Q: The target is UPF0102 protein DD734_09390 from Bacillota: MERRRLGNYGELIARRILEDRGYLILHHKYYTRYGELDLVAKEGNELVFIEVKTRIDRSYGSGLEAITKKKRAHLIRTAFCYLQQHHDQDLPCRFDIIALKLDQRGQLLDYQLIKDAFGVEGGNYY

The starting minibinder is: MSERSKRDHRAGLRAAGRAIQAYKRALKEAGVSPEMQDILMHQFIPALFEEIMEFEKLLDERDRQ

Where do they meet?

A: Two binder helices cover a hydrophobic patch around target Ile76, Phe80 and Phe118, with salt bridges at its edges. All structures and mutation effects here are computed, not measured.

Q: Is binding lost with Lys6→Ser/Gln21→Lys? In the binder's first helix, Lys6 touches target Gly119, and Gln21 meets target Gln89 and Asp90.

A: No, predicted binding is preserved, and the start remains the best design so far. New hydrogen bonds to the target backbone at Val120 and Leu91 may offset those that binder Lys24 loses.

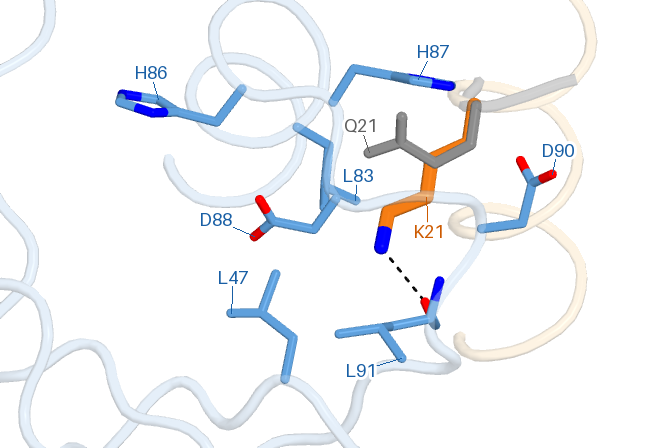
Gln21→Lys is shown near Asp90 and Leu91, with the old side chain gray, the new orange and target residues blue. Here and below, any dashes link polar atoms that lie close in one sampled model; the text follows the consensus of the predictions, so the two can differ.

Q: Up, down, or flat after Ile45→Arg/Phe49→Ile? Both second-helix residues touch target Phe80, with Phe49 also covering Ala73, Ile76 and Arg77.

A: Down, in the prediction, with no reliable placement for the binder. A charge beside the hydrophobic patch may be costly, though neither mutation is isolated.

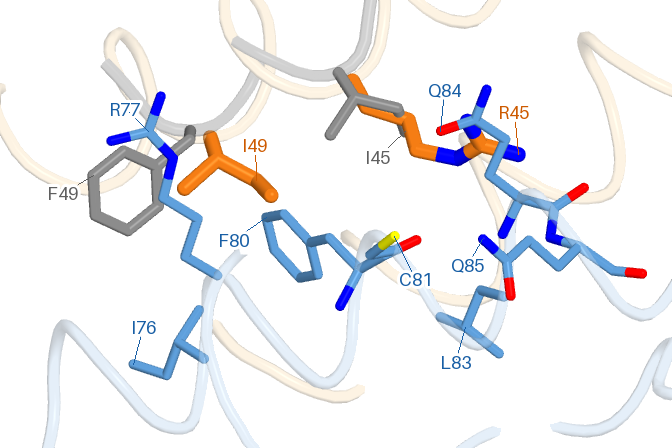
Ile45→Arg/Phe49→Ile is overlaid on the earlier pose near target Ile76, Arg77 and Phe80.

Q: If His9→Tyr/Met41→Asn were the only difference, would binding stay the same? His9 grazes target Arg72 and Phe118; Met41 touches target Gln84.

A: No, predicted binding rises sharply, making this the best design so far. Tyr9 lies against target Phe118 and Gly119, while Asn41 keeps the Gln84 contact. The larger ring plausibly improves packing, but either mutation could contribute.

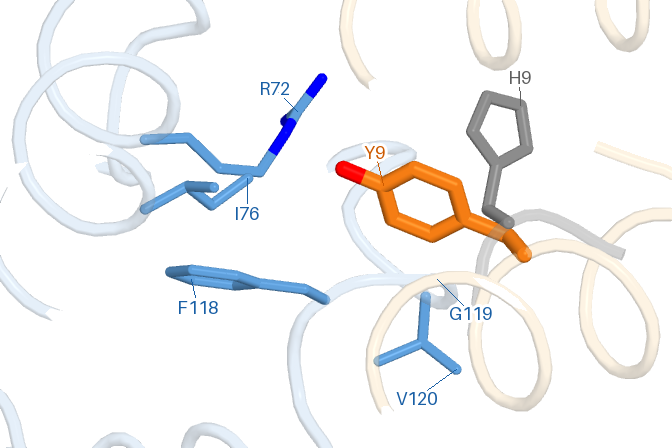
His9→Tyr appears beside target Phe118 and Gly119.

Q: Can I add Arg14→Gln without worrying about binding? Arg14 forms salt bridges with target Glu46 and Asp116.

A: No, expect a large drop. Gln14 reaches the backbone of target Cys93, which probably cannot repay two lost charge pairs.

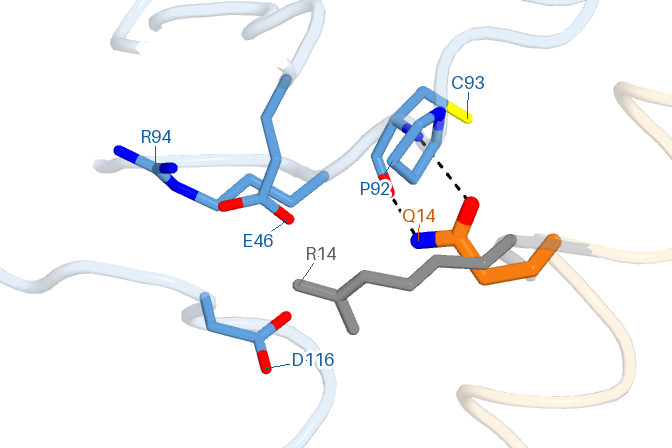
Arg14→Gln is drawn with target Glu46, Cys93 and Asp116.

Q: Is binding lost with Lys6→Met/Arg18→Tyr? Lys6 touches target Gly119 and Val120, and Arg18 target Pro92.

A: Yes, modelled binding declines. Met6 keeps only Gly119, while Tyr18 spreads over target Asp90 to Pro92. Binder Arg10 and Lys24 each lose a hydrogen bond, perhaps outweighing that packing.

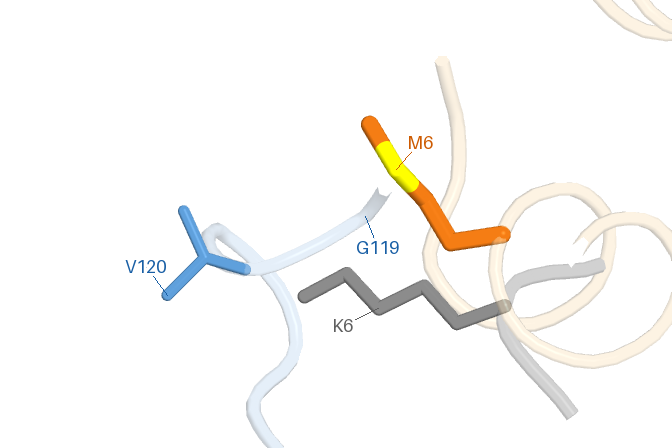
Lys6→Met appears beside target Gly119 and Val120.

Q: Up, down, or flat after Arg10→His/Ile45→Thr? Arg10 pairs with target Asp116; Ile45 rests on target Phe80 and Gln84.

A: Far down, by prediction, and the binder's position becomes uncertain. Losing a salt bridge, hydrophobic bulk or both could explain it.

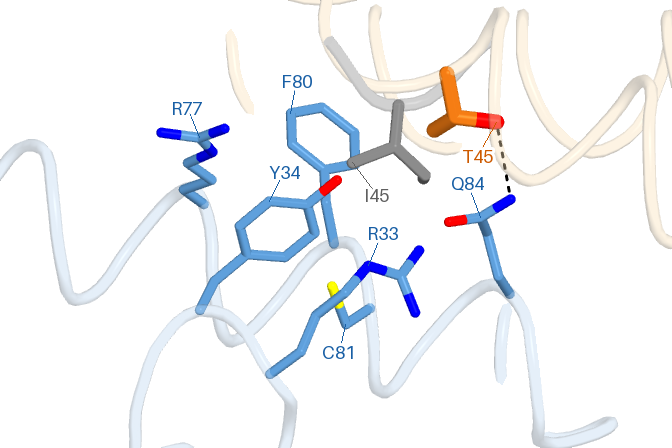
Ile45→Thr is shown with target Tyr34, Phe80 and Gln84.

Q: With only Lys6→Leu/Ala16→Gly, would binding hold? Lys6 meets target Gly119 and Val120, and Ala16 target Phe80.

A: No, computed binding falls steeply, leaving no dependable pose. Glycine may loosen the helix while removing a methyl group from Phe80, though Leu6 could also matter.

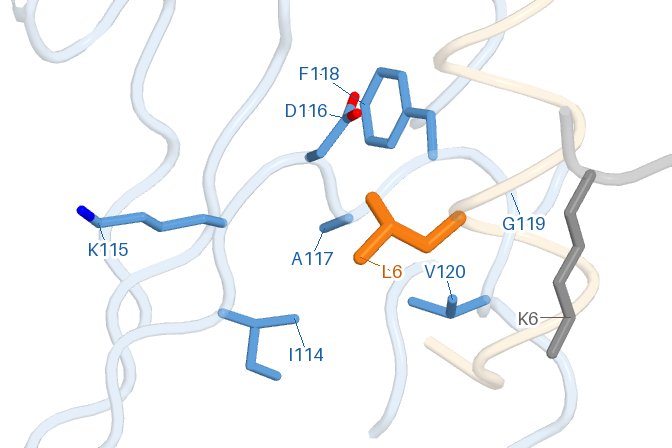
Lys6→Leu is overlaid on the earlier pose near target Gly119 and Val120.

Q: Can I safely order Arg14→Asp/Ile45→Asp? Arg14 bridges target Glu46 and Asp116, and Ile45 covers target Phe80.

A: No, a large loss is predicted, without a clear docking position. One carboxylate would presumably face acids, the other an aromatic ring.

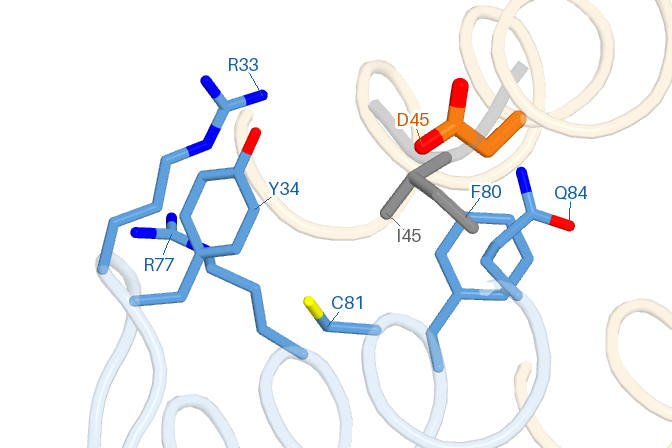
Ile45→Asp appears near target Phe80 and Gln84.

Q: Is binding lost with Arg14→His/Gln21→Glu? Arg14 holds those same acids, while Gln21 contacts target Asp90 and Leu91.

A: Yes, predicted binding declines greatly. His14 contacts target Pro92 and Cys93, and Glu21 moves to target His87. The missing salt bridges are a likely contributor.

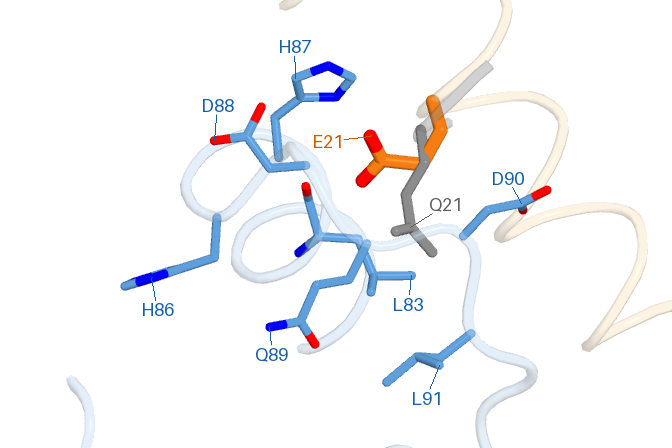
Gln21→Glu is drawn with target His87, Asp90 and Leu91.

Q: Up, down, or flat after Glu56→Gln? This second-helix glutamate pairs with target Arg72.

A: Sharply down, in the model. Gln56 finds no stable partner. Since the side chains are similar in size, the charge probably matters.

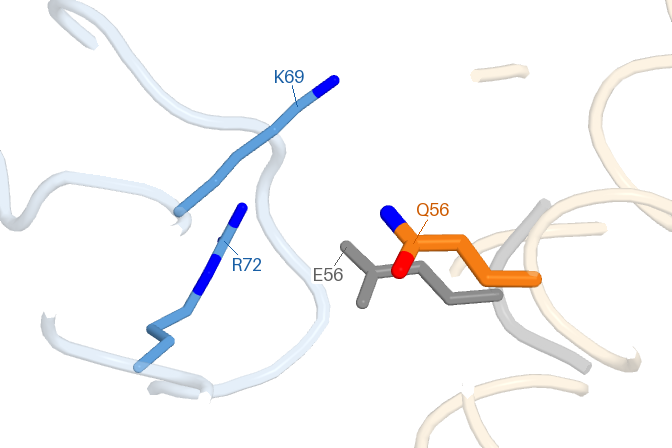
Glu56→Gln appears near target Lys69 and Arg72.

Q: If only Arg10→Tyr/Phe49→Asp changed, would binding stay level? Arg10 pairs with target Asp116; Phe49 covers target Ala73, Ile76 and Arg77.

A: No, it is predicted to fall heavily, and no trustworthy pose emerges. A lost salt bridge and an acid beside Ile76 are both plausible causes.

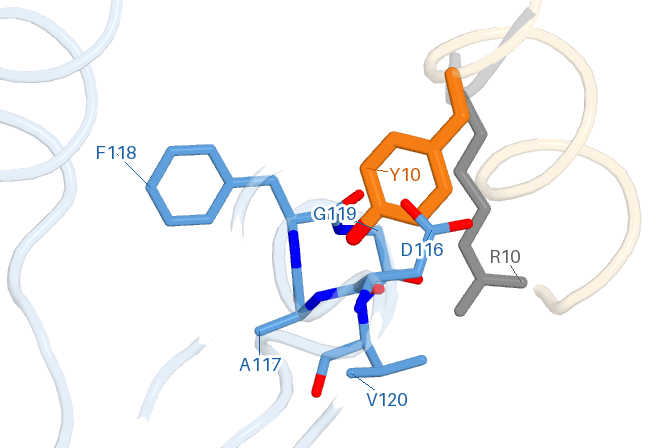
Arg10→Tyr is overlaid on the earlier pose near target Asp116.

Q: Can I order Arg18→Lys/Glu56→Tyr without risking binding? The old residues meet target Pro92 and Arg72, respectively.

A: No, expect much weaker binding. The arrangement is uncertain, but removing the acid opposite Arg72 may again be responsible.

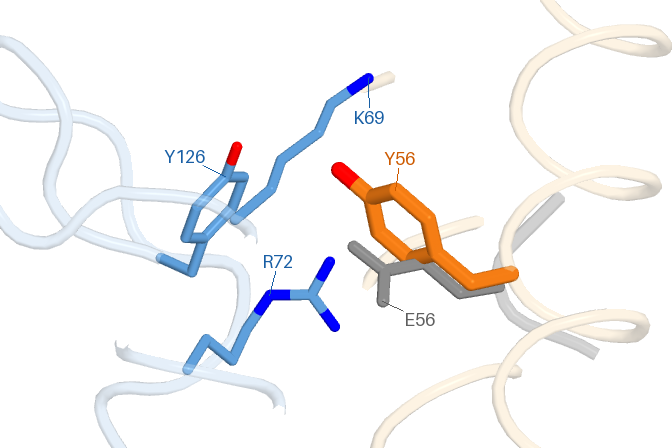
Glu56→Tyr is shown with target Lys69, Arg72 and Tyr126.

Q: Is binding lost with Leu48→Trp/Phe49→Tyr? Leu48 touches target Phe80, and Phe49 the same target helix around Ile76.

A: Yes, the predicted loss is large, with no settled pose. Bigger side chains may crowd that helix.

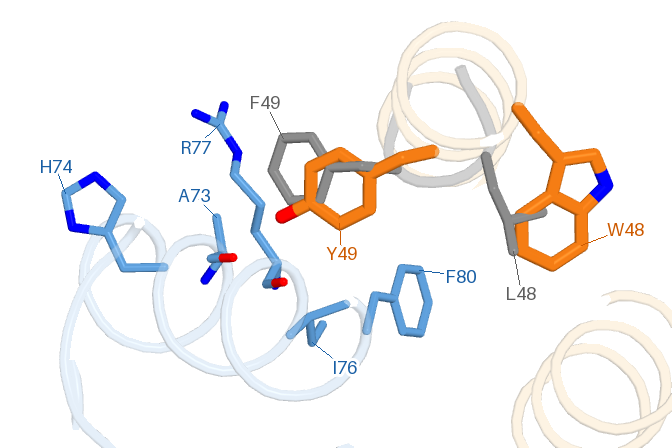
Leu48→Trp/Phe49→Tyr is overlaid on the earlier pose near target Ile76 and Phe80.

Q: Up, down, or flat after Pro46→Asp/Phe49→Ala? Pro46 just brushes target Tyr34; Phe49 covers target Ala73, Ile76 and Arg77.

A: Up, by prediction, giving a new best design so far. The binder shifts: Asp46 hydrogen-bonds to target Tyr34 and pairs with Arg77, while Ala49 fits against target Ile76, Arg77 and Phe80. Binder Arg10 gains a salt bridge to target Glu46. Removing a helical proline and a bulky ring together may allow closer seating.

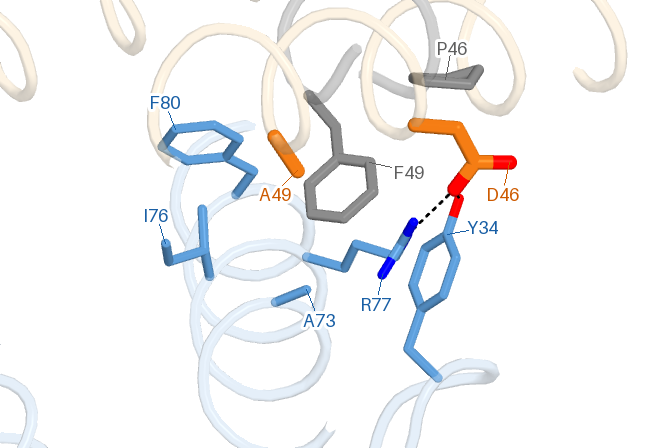
Pro46→Asp/Phe49→Ala appears with target Tyr34, Arg77 and Phe80.

Q: If Asp60→Phe were the only further change, would binding remain the same? Asp60 has no consistent target partner now.

A: Yes, computed binding is about the same, so Asp60 stays. Phe60 reaches target Val120, a contact perhaps too peripheral to help.

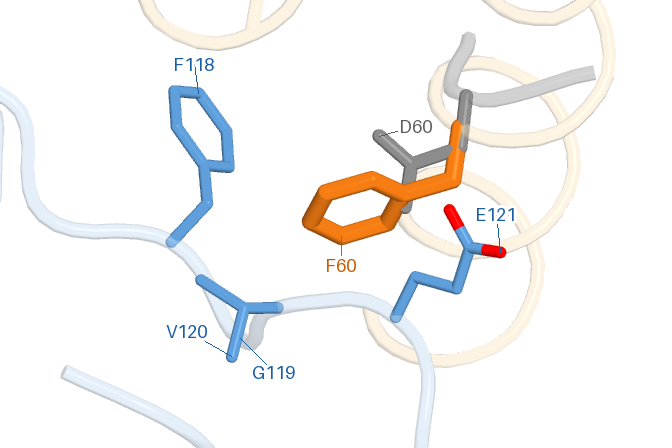
Asp60→Phe is drawn beside target Val120.

Q: Can I safely order Arg14→Ile? In the shifted pose, Arg14 pairs with target Asp90, hydrogen-bonds to its backbone and touches Leu91 and Pro92.

A: No, binding is expected to drop. Ile14 retains only Pro92, probably because its nonpolar side chain cannot bond to Asp90.

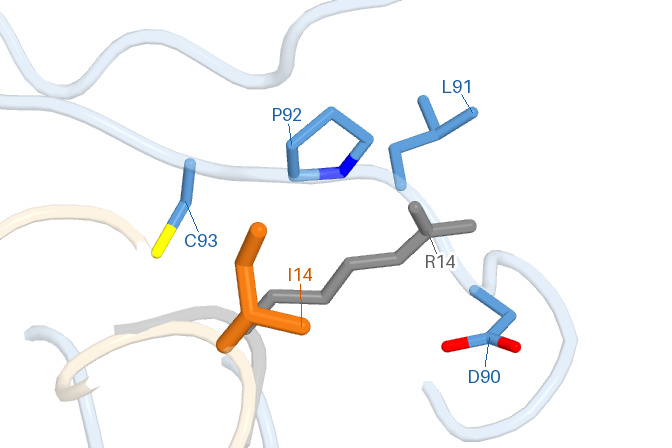
Arg14→Ile appears near target Asp90 and Pro92.

Q: Is binding lost with Arg14→Gln in this pose, where Arg14 lies along target Asp90 to Pro92?

A: No, predicted binding improves, and this becomes the best design so far. Gln14 hydrogen-bonds to Asp90's side chain and backbone and keeps the loop packing. Earlier, this mutation cost salt bridges to target Glu46 and Asp116; binder Arg10 now serves both, which may explain the reversal. The contacts leave glutamine's edge over arginine unexplained.

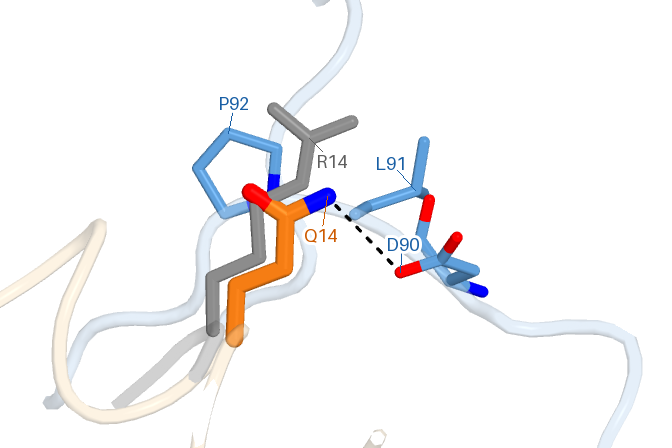
Arg14→Gln is shown with target Asp90, Leu91 and Pro92.

Q: Up, down, or flat after Ile20→Pro/Met53→Asp? Ile20 touches target Phe80 and Gln84; Met53 spans target Lys69, Arg72, Ala73 and Ile76.

A: Far down, in the prediction. Pro20 keeps both partners, but Asp53 only skims Ala73. Lost packing and a proline-strained helix could each contribute.

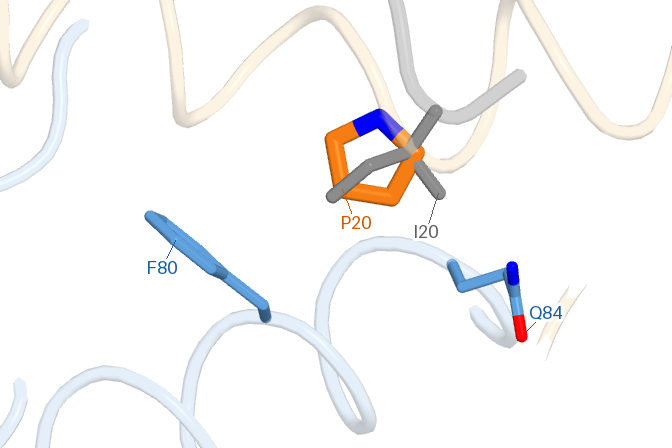
Ile20→Pro appears beside target Phe80 and Gln84.

Q: With only Arg10→Val/Leu59→Phe, would binding be unchanged? Arg10 bridges target Glu46 and Asp116; Leu59 hardly reaches target Phe118.

A: No, modelled binding drops greatly, and the binder cannot be placed reliably. Leaving both acids unpaired is a likely cause, though Phe59 may contribute.

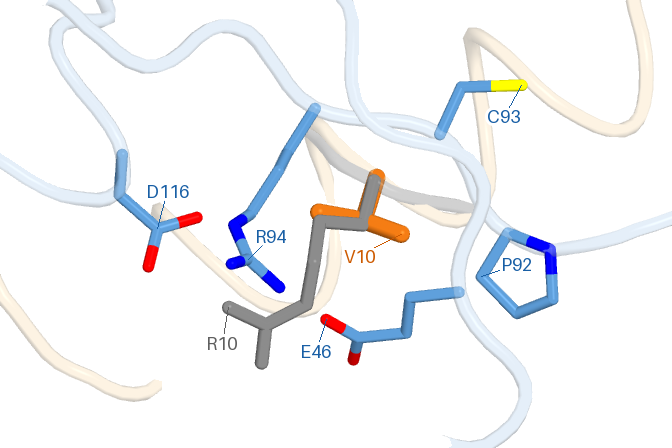
Arg10→Val is overlaid on the earlier pose near target Glu46 and Asp116.

Q: Which design is best overall?

A: The one carrying His9→Tyr/Arg14→Gln/Met41→Asn/Pro46→Asp/Phe49→Ala, with a confidently modelled interface and far better predicted binding than the start: MSERSKRDYRAGLQAAGRAIQAYKRALKEAGVSPEMQDILNHQFIDALAEEIMEFEKLLDERDRQ

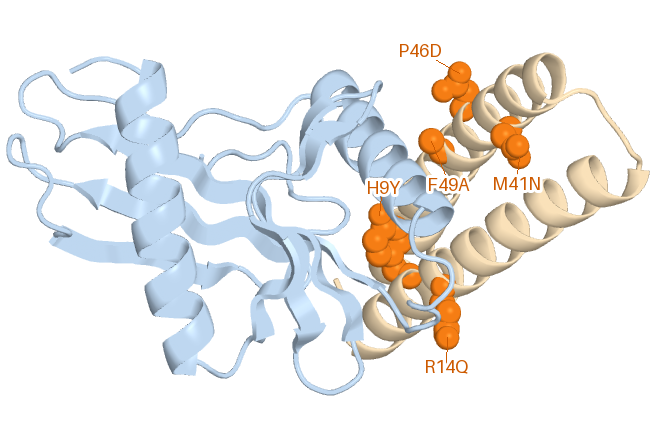
The final complex shows the target pale blue, the binder pale orange and the changed side chains as orange spheres.

Q: What does this target want from a binder?

A: The predictions favor a hydrophobic face around target Phe80, built from binder Leu13, Ala16, Ile20, Ile45, Leu48 and Ile52, with Met53 on target Ile76 and Tyr9 on target Phe118. A small Ala49 works together with Asp46, which bonds to target Tyr34.

At the rim, they favor positive Arg10 facing target Glu46 and Asp116, and negative Glu56 facing target Arg72. Binder position 14 depends on the pose: arginine when it faces those two acids, glutamine when it faces the target's Asp90 loop.

They disfavor removing those salt bridges. On the less certain evidence of paired mutations, they also disfavor charge at binder positions 45 and 53, extra bulk at 48 and 49, and glycine or proline within the first helix.